# Substitutions in a nanobody against a halobacterial monooxygenase

The target was an antibiotic biosynthesis monooxygenase from Halobacteria.

Target sequence: MSGNGADDGDDLIVRVWHGWTDPEDADAYEQFLADPDDGLLATMSGEGFLGSDLLRRDAGEEVEFVTQIWFSNYDAVREFAGENYENAHVPEPARELLARWDDEATHYHCRASQRR

Starting nanobody, numbered sequentially along the chain: QVQLVETGGGLVQPGGSLRLSCTASGFTIEDAIMNWVRQAPGKGLEWLSRIFEIIGNIKYADSVKGRFTISRDNAKNTLYLQMNSLQPDDTAVYFCARGFILDDGKVPRKVSWGQGTQVTVSS

The predicted pose of the binder on its target:
């Protein structure tokens, strides 16, 4: 990567979204998203798409999932989610597995990253 | 209101082929995850394949990969399973199903099933 750190327009963008399942549906939802062959997140691609993380927290009566989708810029976000990109579009199979979910996704500029 | 009707089963010799059909009513198969599942005599359910049209993803169980092909005709609201190189251990009742089914055959609450069609592979 040959970029310089002086331009705020160079920040990566992370799109963060939360959904919750009943415990008995959690494994199905995880596989729906993350199956390496056909998972909804695992098979994403595109020029400005940089990757995704799926986080899971088992909290007794419900299981929380957080998706983090990384983009090179907001143009890539708009290509993925359209012009009204804060609205979450939840496909019917996901709605059948989720007990509840956020109506919107939240977007952040990545200002610093410390990975080893 | 949701109905799934399988057809195309029958008796076939080892090495033969069959195409199963599943006609859906009460919903649009293009918007759903659709599956083929089978149950051999005295055995549990075995998930075989699924398709989710919106993202174009298809998955097969290892036991049928390369021999079976899932497809659909959206104009007819019909799901297909082309089965080639059939062997006696493919003998089972074959079901189509709407909804996500785990690879080990565990089924969430909202899965809709057809009545099934018998496939028998025998000399």
């Amino acid at each position: 990567m040959s970029g310089n750190g002086a331009d705020d327009g160079d920040d990566l963008i992370v799109r963060v979204w939360h959904g919750w399942t009943d415990p008995e549906d959690a494994d199905a939802y995880e596989q729906f998203l993350a199956d390496p062959d056909d998972g909804l997140l695992a098979t994403m691609s595109g020029e400005g798409f940089l990757g995704s993380d799926l986080l899971r927290r088992d909290a007794g009566e419900e299981v929380e999932f957080v998706t983090q989708i990384w983009f090179s810029n907001y143009d890539a976000v708009r290509e993925f989610a359209g012009e009204n990109y804060e609205n979450a579009h939840v496909p019917e199979p996901a709605r059948e597995l989720l007990a509840r979910w956020d109506d919107e996704a939240t977007h952040y500029h990545c200002r610093a990253s410390q990975r080893r | 209101q949701v109905q799934l009707v399988e057809t195309g089963g029958g008796l076939v010799q080892p090495g033969g082929s069959l195409r199963l059909s599943c006609t859906a009513s009460g919903f649009t198969i293009e918007d759903a995850i659709m599956n083929w599942v089978r149950q051999a005599p005295g055995k549990g359910l075995e998930w075989l394949s699924r398709i989710f049209e919106i993202i174009g993803n298809i998955k097969y169980a290892d036991s049928v990969k390369g021999r079976f092909t899932i497809s659909r005709d959206n104009a007819k609201n019909t799901l297909y399973l082309q089965m080639n190189s059939l062997q006696p251990d493919d003998t089972a009742v074959y079901f189509c199903a709407r909804g996500f089914i785990l690879d080990d055959g565990k089924v969430p609450r909202k899965v809709s099933w057809g009545q099934g069609t018998q496939v028998t592979v025998s000399s």

All structures and binding outcomes were computed predictions, with no experimental measurement behind them.

## 1. N57S and K59R

According to the prediction, N57S with K59R made the binder far worse at holding the target. In the binder's CDR2 loop, Asn57 had hydrogen-bonded to target Thr43 and the Asp38 backbone, while Lys59 formed salt bridges with target Asp35 and Asp37. The variant could not be placed reliably, leaving each substitution's share unresolved.

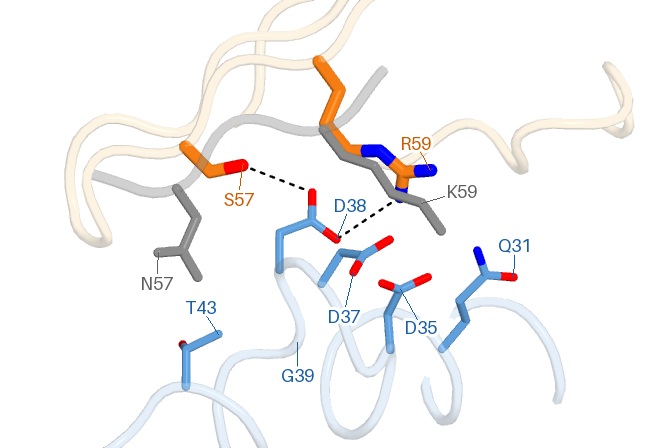
Close-up of N57S and K59R, with old side chains gray, new ones orange, and target residues including Asp35, Asp37, Asp38 and Thr43 blue. These views use one predicted model apiece and draw its polar contacts as dashes; the description keeps to bonds found in a majority of the models.

## 2. D103Y

Predicted binding with D103Y worsened sharply. Asp103, in CDR3, had hydrogen-bonded to target Gln31 while lying near the like-charged Asp35. Tyrosine removed that possible repulsion but gave no dependable complex, suggesting that aspartate's size or polarity mattered more.

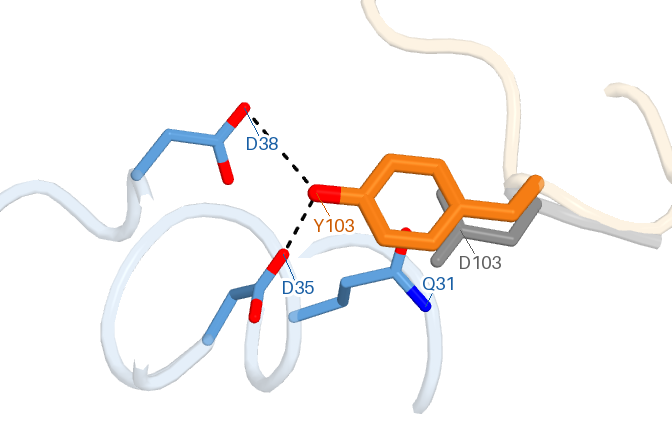
D103Y beside target Gln31, Asp35 and Asp38.

## 3. L102V and P108L

In modelled binding, the L102V and P108L variant fell far below the running best. In CDR3, Leu102 had rested against target Ala28 and Gln31, and Pro108 against target Leu97. No trustworthy arrangement emerged. Valine's shorter reach or the loss of proline's rigidity may have been responsible.

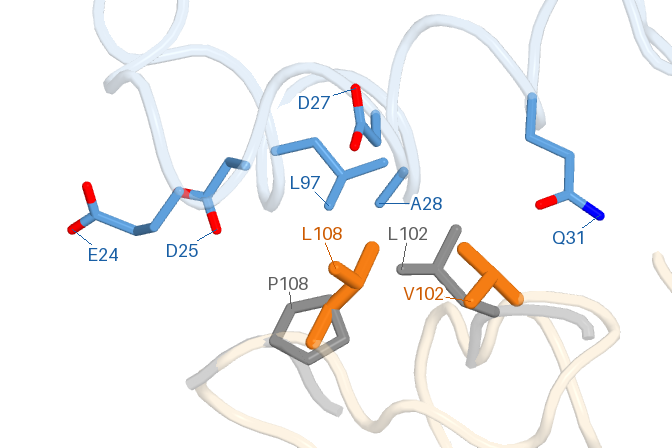
L102V and P108L laid onto the earlier design's pose, near target Ala28, Gln31 and Leu97.

## 4. F52V and D103P

For F52V with D103P, the computed call was greatly weakened binding relative to the running best. Binder Phe52 had lain against target Phe32 and Pro93, a nonpolar surface that valine would probably cover less well. Proline also removed the side chain that had bonded to target Gln31. The variant's placement was too uncertain to check either explanation.

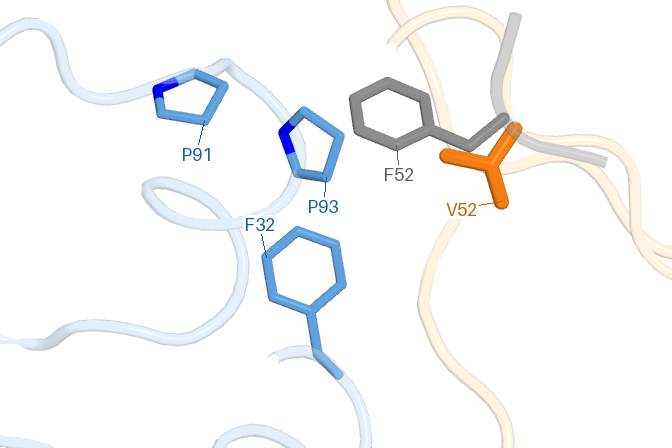
F52V beside target Phe32, Pro91 and Pro93.

## 5. I55R

I55R appeared beneficial to predicted binding and was carried forward. In CDR2, Ile55 had touched target Leu40, whereas arginine lay against Met44, its long hydrocarbon stem plausibly suiting this nonpolar neighbor. Binder Arg109 also gained a salt bridge with target Asp22, so the benefit may not have been wholly local.

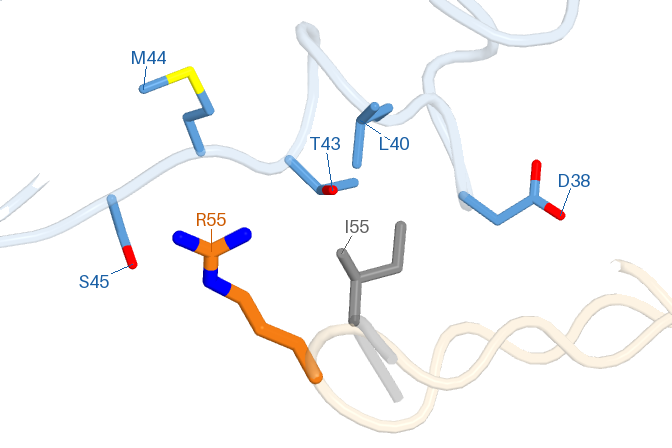
I55R among target Asp38, Leu40, Thr43 and Met44.

## 6. D103I

The prediction made the D103I variant far worse at holding the target. Isoleucine could not reproduce aspartate's hydrogen bond to target Gln31, and no credible binding geometry was found. As with tyrosine, removing the charge near target Asp35 apparently did not repay what was lost.

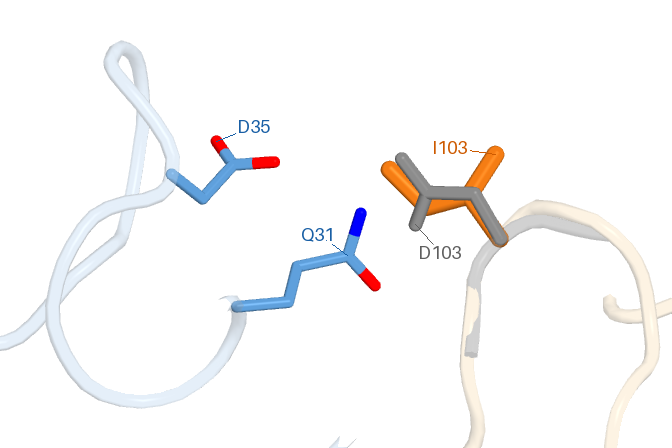
D103I beside target Gln31 and Asp35.

## 7. D31Y and R50N

With D31Y and R50N, computed binding worsened greatly. Binder Asp31, in CDR1, had sat near the like-charged target Glu92, while binder Arg50 formed salt bridges with target Asp35 and Asp38. The variant had no reliable orientation. Losing those bridges was a plausible cause, although the tyrosine could also have contributed.

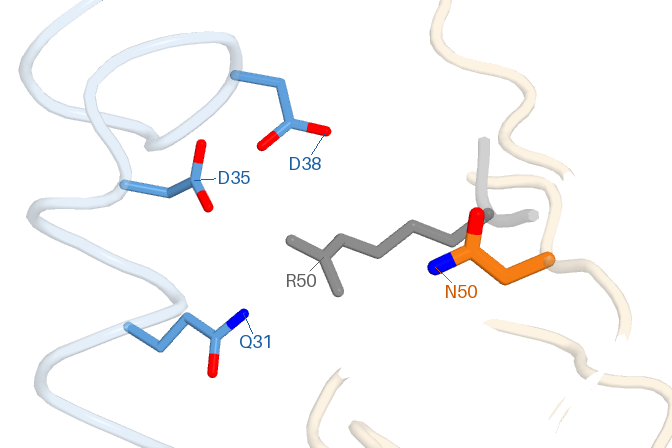
R50N near target Gln31, Asp35 and Asp38.

## 8. N57R

The N57R variant's predicted binding heavily underperformed the running best. Asparagine had fitted against target Asp38 and bonded to its backbone and to Thr43; arginine yielded no convincing complex. Positive charge might have suited this acidic loop, but the side chain was probably too large.

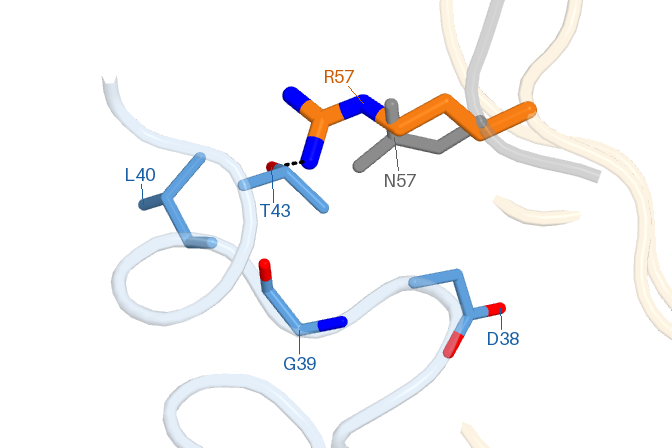
N57R beside target Asp38, Gly39, Leu40 and Thr43.

## 9. F52Y and R109S

For F52Y with R109S, the computed call was improved binding, and both joined I55R in the running best. Tyr52 kept the contacts with target Phe32 and Pro93 and added Leu40. In CDR3, Ser109 exchanged arginine's salt bridges to target Asp22 and Glu24 for backbone and side-chain hydrogen bonds to Asp25. Binder Pro108 also reached target Ala28, while binder Leu102 left Gln31. Either substitution could have supplied the gain.

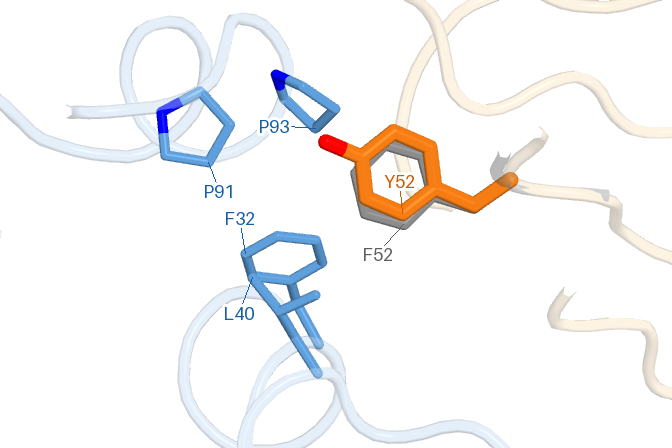
F52Y among target Phe32, Leu40, Pro91 and Pro93.

## 10. R50N and D103Y

R50N with D103Y appeared highly detrimental to modelled binding. Asn50 lost the salt bridges to target Asp35 and Asp38 and found no consistent partner. Tyr103 touched and hydrogen-bonded to Asp38, but the binder shifted, and its Arg55, Asn57 and Lys59 lost contacts with target Leu40, Asp38 and Asp35, respectively. The new bond seemed poor compensation for a loosened CDR2.

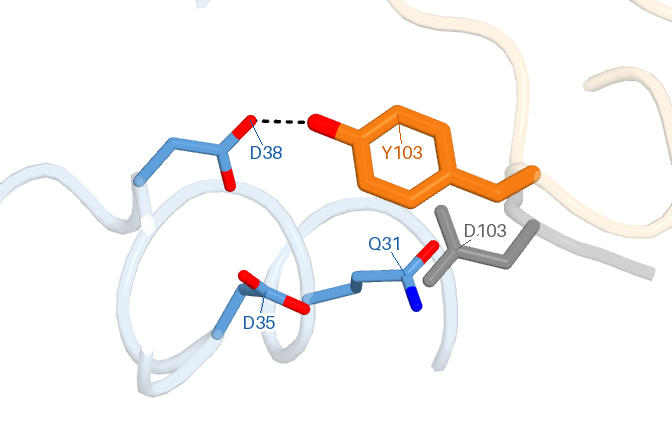
D103Y with target Gln31, Asp35 and Asp38.

## 11. N57Q and D103H

According to the prediction, N57Q with D103H left the binder far less able to hold the target. Glutamine lengthened the side chain that had bonded to target Asp38 and Thr43, and histidine replaced the partner of target Gln31. Both could still form hydrogen bonds, so geometry may have been the problem, but the complex was too uncertain to tell.

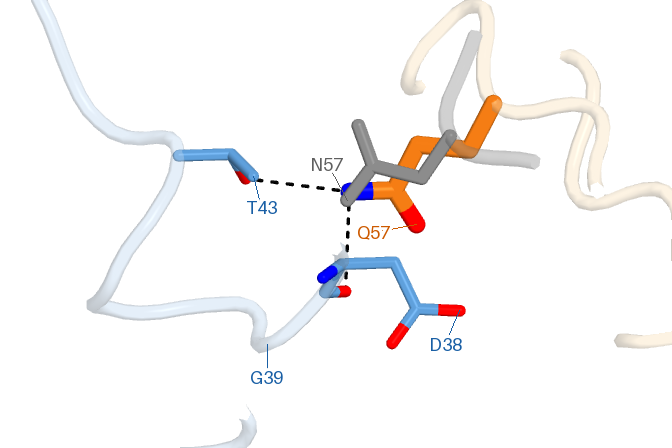
N57Q beside target Asp38, Gly39 and Thr43.

## 12. N57Y and K110Y

Expected binding with N57Y and K110Y worsened steeply. Tyr57 leaned on target Thr43 without asparagine's hydrogen bonds. Tyr110 met target Glu96 and Leu97, where lysine had only grazed Glu96. Meanwhile, binder Lys59, Pro108 and Ser109 lost contacts with target Asp35, Ala28 and Asp25, respectively, suggesting that the added bulk disturbed its neighbors.

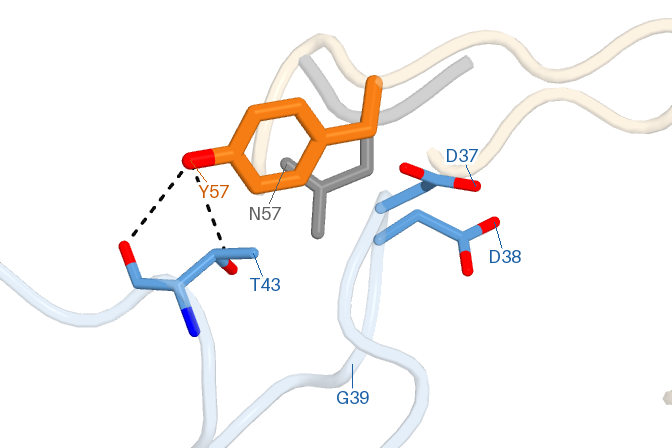
N57Y near target Asp37, Asp38, Gly39 and Thr43.

## 13. Y52W

The Y52W variant's predicted binding roughly paralleled the running best, and Tyr52 was retained. Tryptophan preserved the contacts with target Phe32, Leu40 and Pro93 and extended to Pro91. The patch apparently accepted a larger ring without rewarding it.

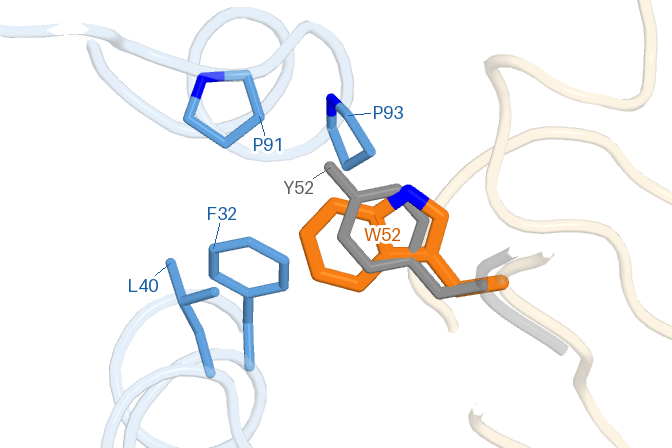
Y52W among target Phe32, Leu40, Pro91 and Pro93.

## 14. K59Y and F100Y

For K59Y with F100Y, the computed call was much weaker binding than the running best. K59Y removed the charge paired with target Asp35 and Asp37, while F100Y added a hydroxyl to a CDR3 ring seated against target Ala28, Gln31 and Phe32. Either could have been costly, and no well-defined complex emerged to distinguish them.

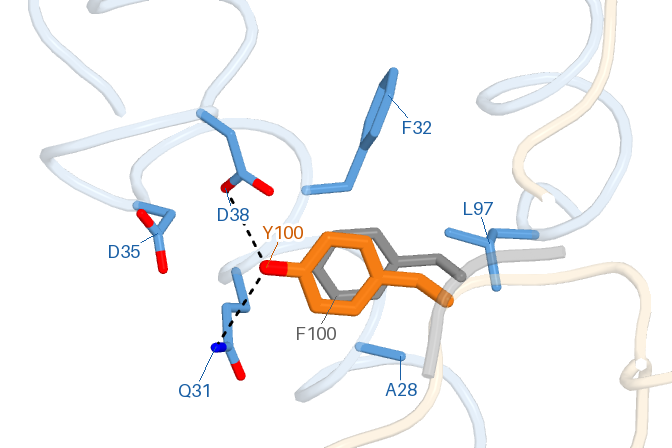
F100Y near target Ala28, Gln31 and Phe32.

## 15. S109G

S109G appeared detrimental to predicted binding. Glycine only brushed target Asp25, to which serine had hydrogen-bonded, and renewed contact between binder Leu102 and target Gln31 did not compensate. Serine therefore seemed useful in itself, through its bonds or by limiting loop flexibility.

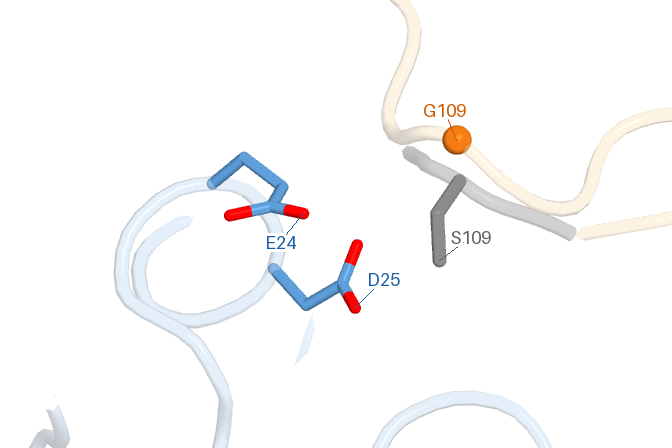
S109G beside target Glu24 and Asp25.

## 16. I33V and N57S

According to the prediction, I33V with N57S made the binder better at holding the target, and both were kept. In CDR1, Val33 retained isoleucine's contacts with target Phe32 and Pro93. Ser57 stayed against target Asp38 without asparagine's hydrogen bonds, and binder Leu102 regained target Gln31. These contacts did not clearly explain the gain. Serine's acceptance here cast suspicion on K59R in variant 1, although the backgrounds differed.

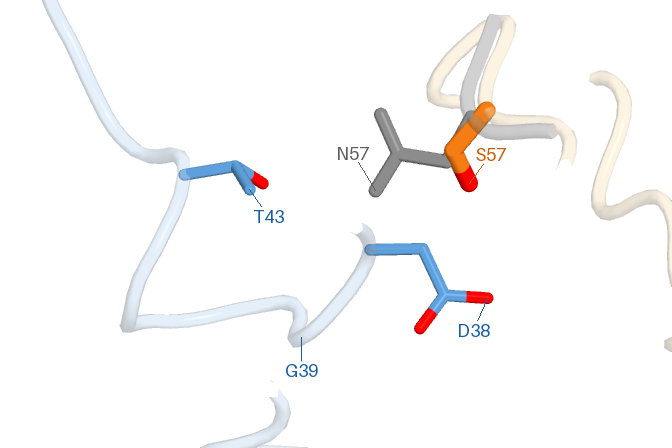
N57S beside target Asp38, Gly39 and Thr43.

## What the predictions favored

The overall best design carried I33V, F52Y, I55R, N57S and R109S. Its interface was modelled with confidence, and its predicted binding was far better than the start's.

Final sequence: QVQLVETGGGLVQPGGSLRLSCTASGFTIEDAVMNWVRQAPGKGLEWLSRIYEIRGSIKYADSVKGRFTISRDNAKNTLYLQMNSLQPDDTAVYFCARGFILDDGKVPSKVSWGQGTQVTVSS

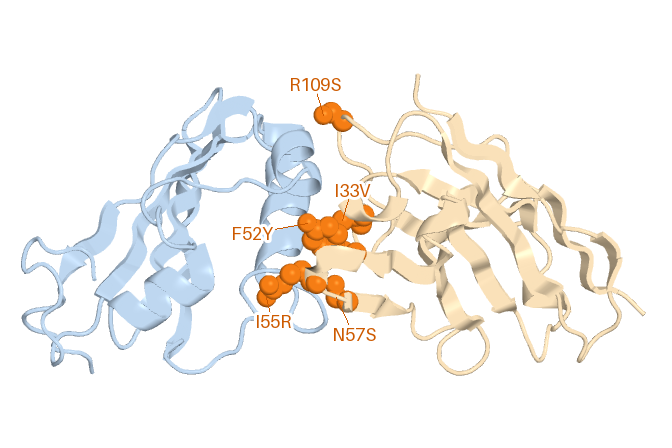
The whole final complex, with the target pale blue, the binder pale orange and side chains differing from the start as orange spheres.

The predictions favored a nonpolar center flanked by positive charges. Binder Val33 and Tyr52 covered target Phe32 and Pro93, with aromatic residues accepted at position 52. Binder Phe100, Leu102 and Pro108 together covered target Ala28, Gln31, Phe32 and Leu97. Around them, binder Arg50 and Lys59 paired with the target's acidic loop at Asp35, Asp37 and Asp38, Arg98 with target Glu92 and Glu96, and Lys106 with target Asp27. Positions 98 and 106 were never varied, and 50, 59, 100, 102 and 108 only in paired substitutions, all predicted to bind far worse.

Elsewhere on the binder, the predictions preferred arginine at 55, finally resting against target Leu40, serine at 109 to bond with target Asp25, and a small polar residue at 57. They also favored keeping Asp103, although its bond to target Gln31 was absent from the final model and its value remained unexplained. The changes to avoid were those found in the poorer variants: enlarging position 57, replacing Asp103, Arg50 or Lys59, trimming 52 or 102 to valine, and reducing Ser109 to glycine.